# Tuning a nanobody against a Lachnospiraceae DUF3168 protein

The target was a DUF3168 domain-containing protein from Lachnospiraceae, possibly just one domain of it. Its site combined a helical face near the N-terminus with a later helix end and the adjoining loop.

Target sequence: MEPQQMLFTYLLTALRGKGYSVYDGALPLEDTPYPFIYLGDSQTVDENRKQVVQGMVYQTIHIWHNKESQRGTVSTIVLDVKMVCRELERQSGWIFSECSSQILPDNTTNKPLMHAVIEAGFKF

Starting nanobody: EVQLVESGGGLVQAGGSLRLSCVASGITIDDHMMAWYRQPPGNERDWVATIFAELKFYADSVKGRFTVSRDNAKNTLYLQMNSLEPEDTATYYCWDYKTKIWGQGTLVTVSS

The predicted pose of the binder on its target:
Amino acid sequence: MEPQQMLFTYLLTALRGKGYSVYDGALPLEDTPYPFIYLGDSQTVDENRKQVVQGMVYQTIHIWHNKESQRGTVSTIVLDVKMVCRELERQSGWIFSECSSQILPDNTTNKPLMHAVIEAGFKF
Amino acid sequence: EVQLVESGGGLVQAGGSLRLSCVASGITIDDHMMAWYRQPPGNERDWVATIFAELKFYADSVKGRFTVSRDNAKNTLYLQMNSLEPEDTATYYCWDYKTKIWGQGTLVTVSS
Repeated sequence: MEPQQMLFTYLLTALRGKGYSVYDGALPLEDTPYPFIYLGDSQTVDENRKQVVQGMVYQTIHIWHNKESQRGTVSTIVLDVKMVCRELERQSGWIFSECSSQILPDNTTNKPLMHAVIEAGFKF
Repeated sequence: EVQLVESGGGLVQAGGSLRLSCVASGITIDDHMMAWYRQPPGNERDWVATIFAELKFYADSVKGRFTVSRDNAKNTLYLQMNSLEPEDTATYYCWDYKTKIWGQGTLVTVSS
């Protein structure tokens, strides 16, 4: 199975197992309950070897909340996502090496939103 | 020293079943991401199945016929192979992603 598919399925399953609403593909509808997690773009950069594929896999993870006063809640979700990523590292030996996060207010709509972005990278 | 030792291979008629075992020593594998690979005679090693956490993944050629599982009490990875076909003839290896260790393999021969 492709590392990109493995990572995606793991994140989806693990984050839903923590009770989060997790979406992918098209953005959820306007009436979607907040907070939610959205699994965004992913990339794999391979170096094929005879028996084992090696390389990097990347997954962008978005967290949205509709209340700017809920920064603490968004920060907790960010920590949970990072913990899920570290658990994958522990199980697989993939190296979790690109963990960046930002928590920003988003004023592109009529309602203020909190938006966190995590760019998770794994060397496999 | 970490070792993975496969067993359970042998000669079986088409349509038959075998259960392969991969016993780990020197480590506990109960939370490791692990896989089965196979190498048909004269060919490259092909991925068969992967297990980690509660998730199991299979190559299209074995879906519905093969089941990967783990018994943590015995520190053992299994591959249940049903409805075997001659093209399943190969040496089967277990692989631990975390330690990057291969087993030595167990030969499965499926006769028609």

All structures here were computed, and every verdict on binding came from prediction rather than experiment. Numbering runs sequentially along each chain, not by an antibody scheme.

Initially, the binder's CDR2 lay across target Met1, Met6, Thr9, Tyr10 and Thr13, while CDR1 and CDR3 met the stretch from Arg90 to Gly93. Each round mutated the working design, meaning the best so far, and was compared with it.

## Round 1: F57H, W95M, Y97F

The predicted effect of these mutations was negative. Binder Phe57 in CDR2 had rested against target Met1 and Thr9. In CDR3, Tyr97 had met target Ser92, while Trp95 had no consistent contact. The variant could not be placed reliably, leaving the cause unclear.

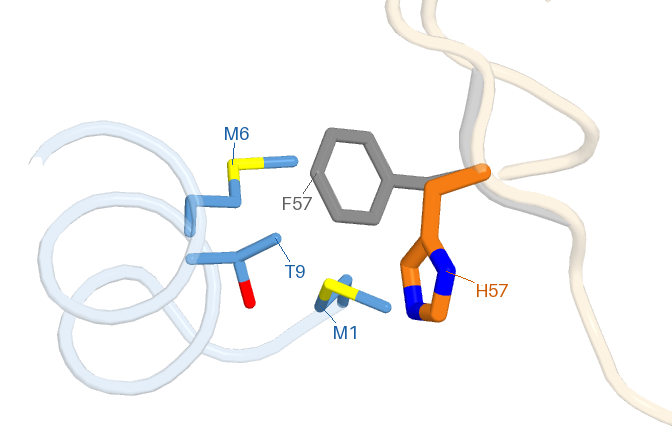
F57H overlaid on the earlier pose near target Met1, Met6 and Thr9, with the old side chain gray, the new one orange and target residues blue. Dashes in these pictures mark polar contacts in a single prediction; only those that persist from model to model count as bonds in the text.

## Round 2: D31H, L55N

This pair was expected to reduce affinity. Binder Asp31 in CDR1 had formed a salt bridge with target Arg90, and Leu55 in CDR2 had covered target Tyr10 and Thr13. No dependable pose emerged, though losing either the charge or the hydrophobic cover could have mattered.

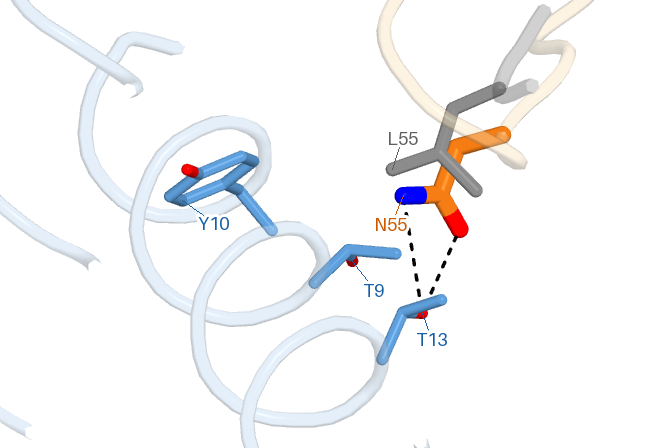
L55N beside target Thr9, Tyr10 and Thr13.

## Round 3: L55I, Y97E

Together these had a positive predicted effect and entered the working design. Binder Ile55 kept leucine's contacts and also reached target Ala14. Glu97 stayed against target Ser92 and added a hydrogen bond to Trp94, whose ring NH suits a carboxylate. Either gain may have outweighed binder Lys98 losing its backbone bond to Ser92 and its contact with Gly93.

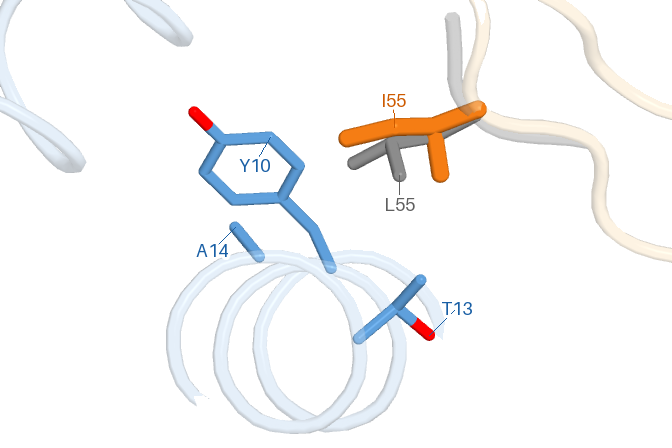
L55I near target Tyr10, Thr13 and Ala14, with the old binder overlaid on the new pose.

## Round 4: A53R

A53R was expected to reduce affinity. Binder Ala53 in CDR2 had made a backbone hydrogen bond to target Gln91. The variant's placement was too uncertain to show what the long, charged arginine did.

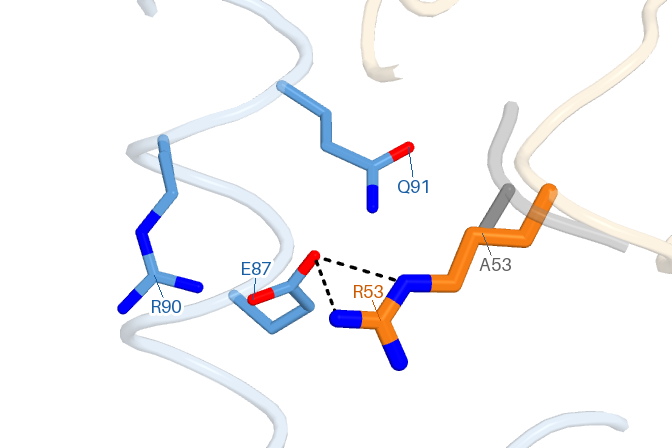
A53R near target Glu87, Arg90 and Gln91.

## Round 5: F57S

The predicted effect was strongly positive, and F57S was kept. Binder Phe57 had leaned on target Met1, Thr9 and Tyr10, whereas serine only grazed Thr9. Binder Ala53 meanwhile gained contact with target Gln91. Removing the ring perhaps let CDR2 settle more comfortably.

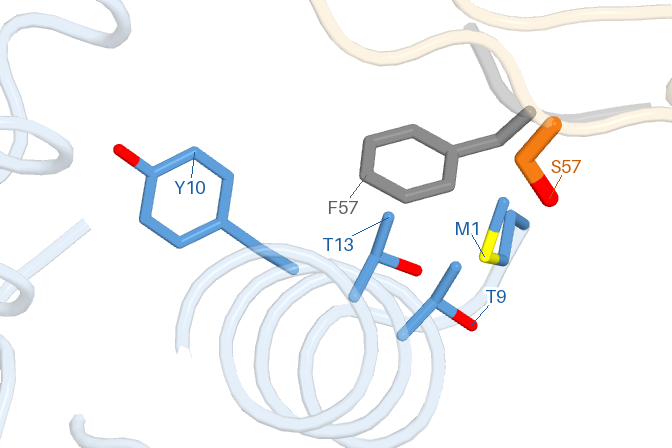
F57S beside target Met1, Thr9, Tyr10 and Thr13.

## Round 6: I29V, D31E, F52T

This trio was expected to enhance affinity and was carried forward. Binder position 29 in CDR1 remained outside the interface, and Glu31 lost aspartate's salt bridge to target Arg90. In CDR2, Thr52 kept phenylalanine's contact with target Tyr10 but not Leu88.

Binder Glu54 now lay against Tyr10 and hydrogen-bonded to it, despite the like charge of target Glu87 nearby. The smaller threonine may have made room, although no mutation was isolated.

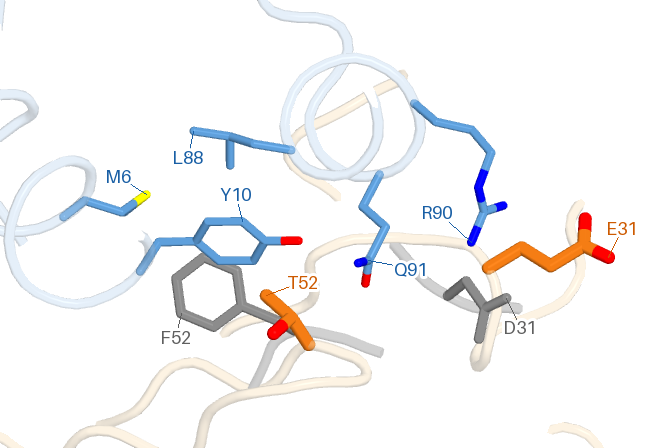
F52T and D31E with target Met6, Tyr10, Leu88, Arg90 and Gln91.

## Round 7: H32R

H32R was expected to reduce affinity sharply. Both histidine and arginine at this CDR1 position only brushed target Gln91. Binder Glu31 gained a salt bridge with target Arg90, but Lys98 lost its backbone bond to Ser92, which had re-formed since round 3. That trade hardly explained so large a drop.

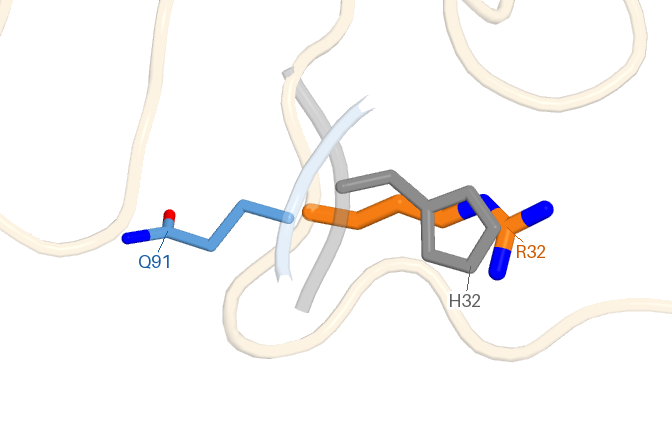
H32R beside target Gln91.

## Round 8: T28I, A53R

The predicted effect was neutral, so neither was adopted. Binder position 28 in CDR1 made no lasting contact either way. Arg53 retained the backbone bond to target Gln91 and rested against that residue, but brought positive charge near Arg90, perhaps cancelling the gain. Both the background and the accompanying mutation differed from round 4.

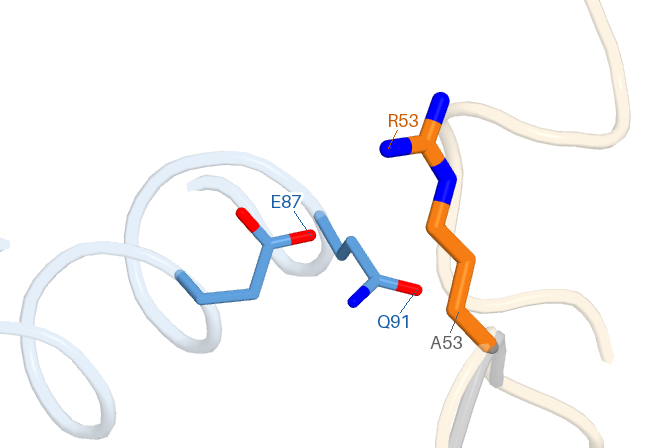
A53R near target Glu87 and Gln91.

## Round 9: E31N, H32L, T52I

Here the predicted effect was strongly negative. Binder Asn31 remained peripheral, while Leu32 and Ile52 both pressed against target Gln91. Binder Ala53 lost its bond to Gln91, and Glu54 left target Tyr10. Hydrophobic bulk may have displaced those polar interactions.

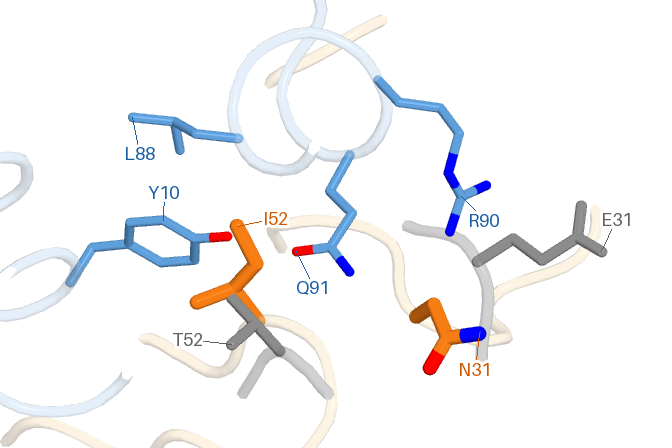
T52I and E31N with target Tyr10, Leu88, Arg90 and Gln91.

## Round 10: T50I, E54P, S57Y

These CDR2 mutations were expected to reduce affinity. Binder Ile50 met target Met1 and Met6, and Tyr57 met Thr9, where the old residues had made only glancing contact. Pro54 still touched target Tyr10 and Ala14 but could not make glutamate's hydrogen bonds to Tyr10 and Gln91, plausibly the greater loss.

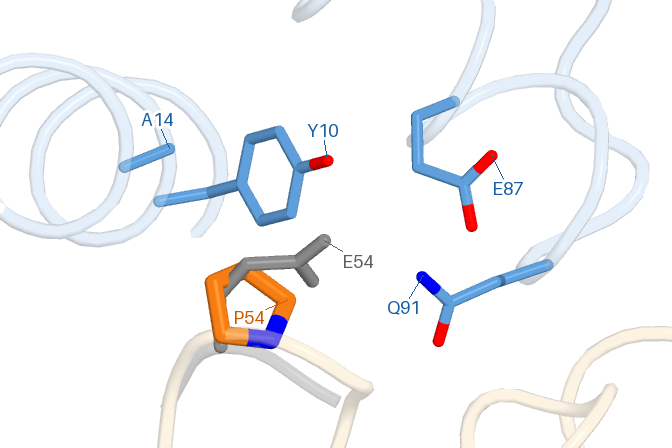
E54P among target Tyr10, Ala14, Glu87 and Gln91.

## Round 11: E54S, K98L

A steep reduction in affinity was expected from this pair. Binder Glu54 had bonded to target Tyr10 and Gln91, and Lys98 to the backbone of Arg90 and Ser92. Neither replacement held a contact and the pose shifted, suggesting that one or both had anchored the nanobody.

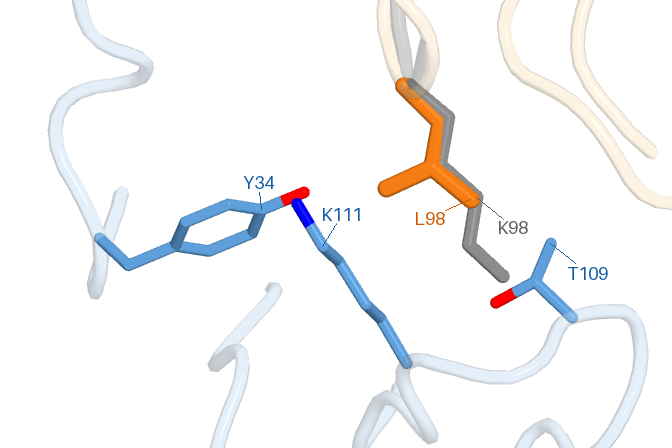
K98L with target Tyr34, Thr109 and Lys111, the old binder overlaid on the new pose.

## Round 12: A53L

A53L had a negative predicted effect. Binder Leu53 kept the backbone bond to target Gln91 and added side-chain contact with Glu87 and Gln91. Other contacts appeared too, but binder Glu54 came away from target Tyr10, which may have cost more.

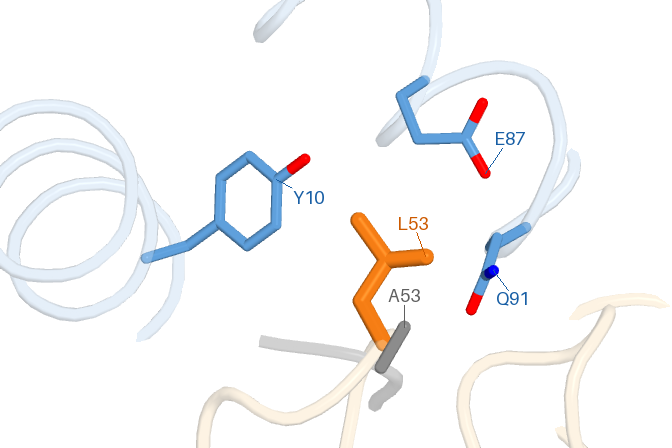
A53L beside target Tyr10, Glu87 and Gln91.

## Round 13: T52I, E54S, E97P

The predicted effect was heavily negative, and no credible pose was found. The mutations removed the binder carboxylates that had bonded to target Tyr10, Gln91 and Trp94, and enlarged a residue touching Tyr10. Their separate effects could not be resolved.

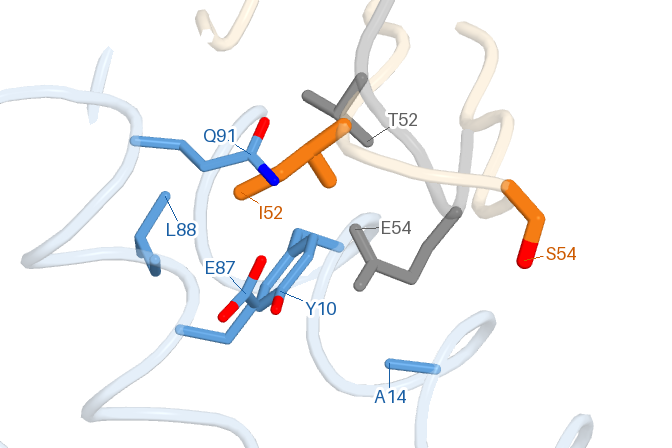
E54S and T52I with target Tyr10, Ala14, Glu87, Leu88 and Gln91.

## Round 14: S57L, E97L

The two leucines were expected to reduce affinity. Binder Leu57 sat more firmly on target Thr9 than serine had. Leu97 preserved contact with target Ser92 but could not hydrogen-bond to Trp94. Either the lost bond or renewed bulk at 57 could have been responsible.

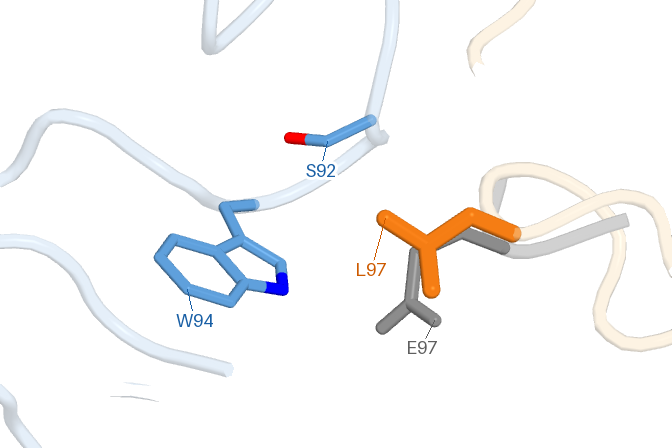
E97L beside target Ser92 and Trp94.

## Round 15: E54F

On its own, E54F had a strongly negative predicted effect. The variant had no trustworthy pose, but phenylalanine cannot reproduce glutamate's hydrogen bonds to target Tyr10 and Gln91. Removing the charge near target Glu87 evidently did not compensate.

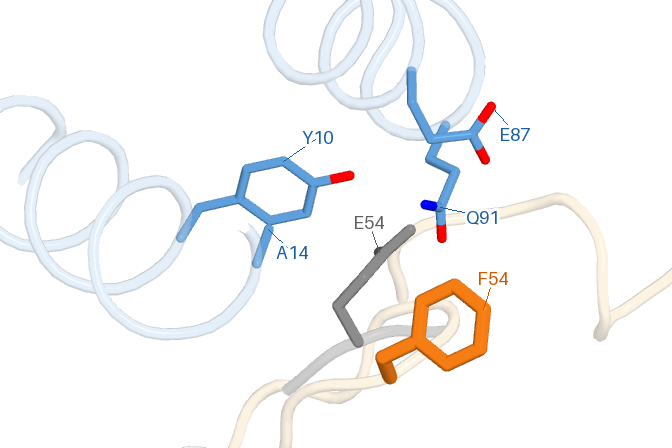
E54F overlaid on the earlier pose near target Tyr10, Ala14, Glu87 and Gln91.

## Round 16: E31D, T52I, S57P

Expected affinity was essentially unchanged, and the working design stayed. Binder Asp31 restored the salt bridge to target Arg90, Ile52 reached Leu88 and Gln91, and compact Pro57 nestled against Met1, Met6 and Thr9. These gains may have offset binder Glu54 losing target Tyr10.

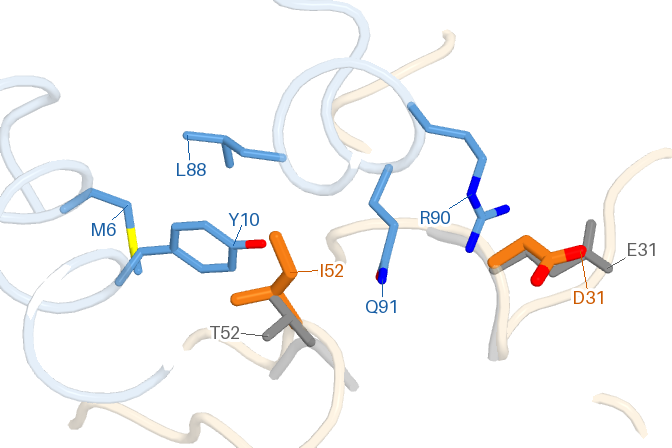
T52I and E31D with target Met6, Tyr10, Leu88, Arg90 and Gln91.

## Round 17: K98P

K98P was expected to reduce affinity greatly. Binder Pro98 still touched target Ser92 but lost Gly93 and the hydrogen bonds to the Arg90 and Ser92 backbone. Proline has neither lysine's amine nor a backbone NH, a likely reason. Binder Glu54 also lost target Tyr10.

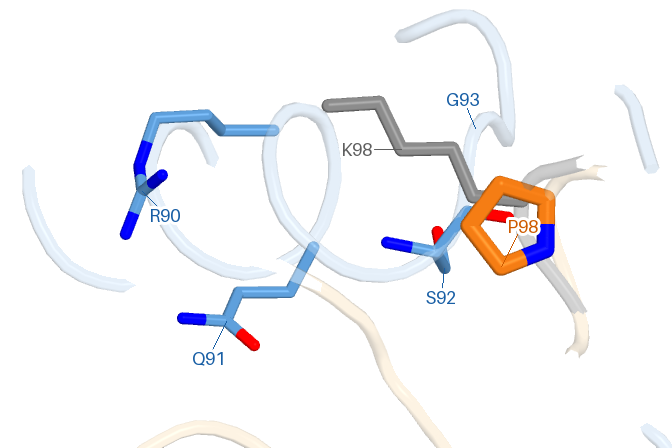
K98P beside target Arg90, Gln91, Ser92 and Gly93.

## The resulting design

The overall best came from round 6 and carried I29V, D31E, F52T, L55I, F57S and Y97E. Its expected affinity was far above the start's, with moderate confidence in the modelled interface.

Final nanobody: EVQLVESGGGLVQAGGSLRLSCVASGITVDEHMMAWYRQPPGNERDWVATITAEIKSYADSVKGRFTVSRDNAKNTLYLQMNSLEPEDTATYYCWDEKTKIWGQGTLVTVSS

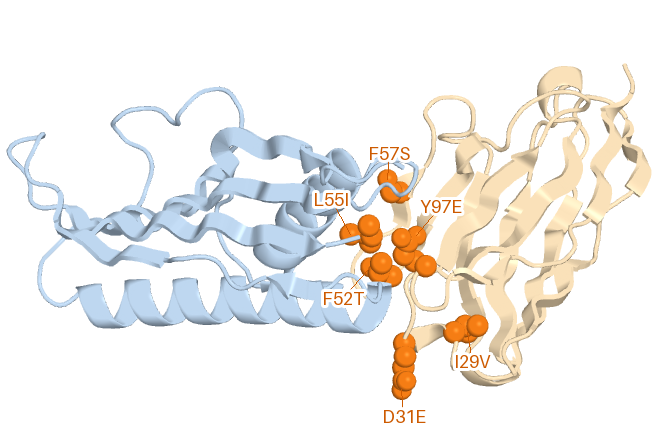
The final complex, with the target pale blue, the binder pale orange and side chains differing from the start as orange spheres.

## What this target wants

The predictions favored polar anchors, chiefly binder Glu54 bonding to target Tyr10 and Gln91, and Lys98 engaging the backbone of Arg90 and Ser92. They also favored Glu97 toward target Trp94 and hydrophobic Ile55 over Tyr10 and Thr13, although those arrived together. Binder Met33 (against target Met6, Gln91 and Ser92) and framework Trp47 (against Met1) contributed contacts but were never varied.

Around these, the predictions favored small binder side chains: serine at 57 most clearly, alanine at 53 and, more tentatively, threonine at 52. They disfavored arginine at 32, proline at 98 and phenylalanine at 54. A salt bridge to target Arg90 appeared dispensable, and added hydrophobic contact brought no predicted gain when it came at the cost of the polar anchors.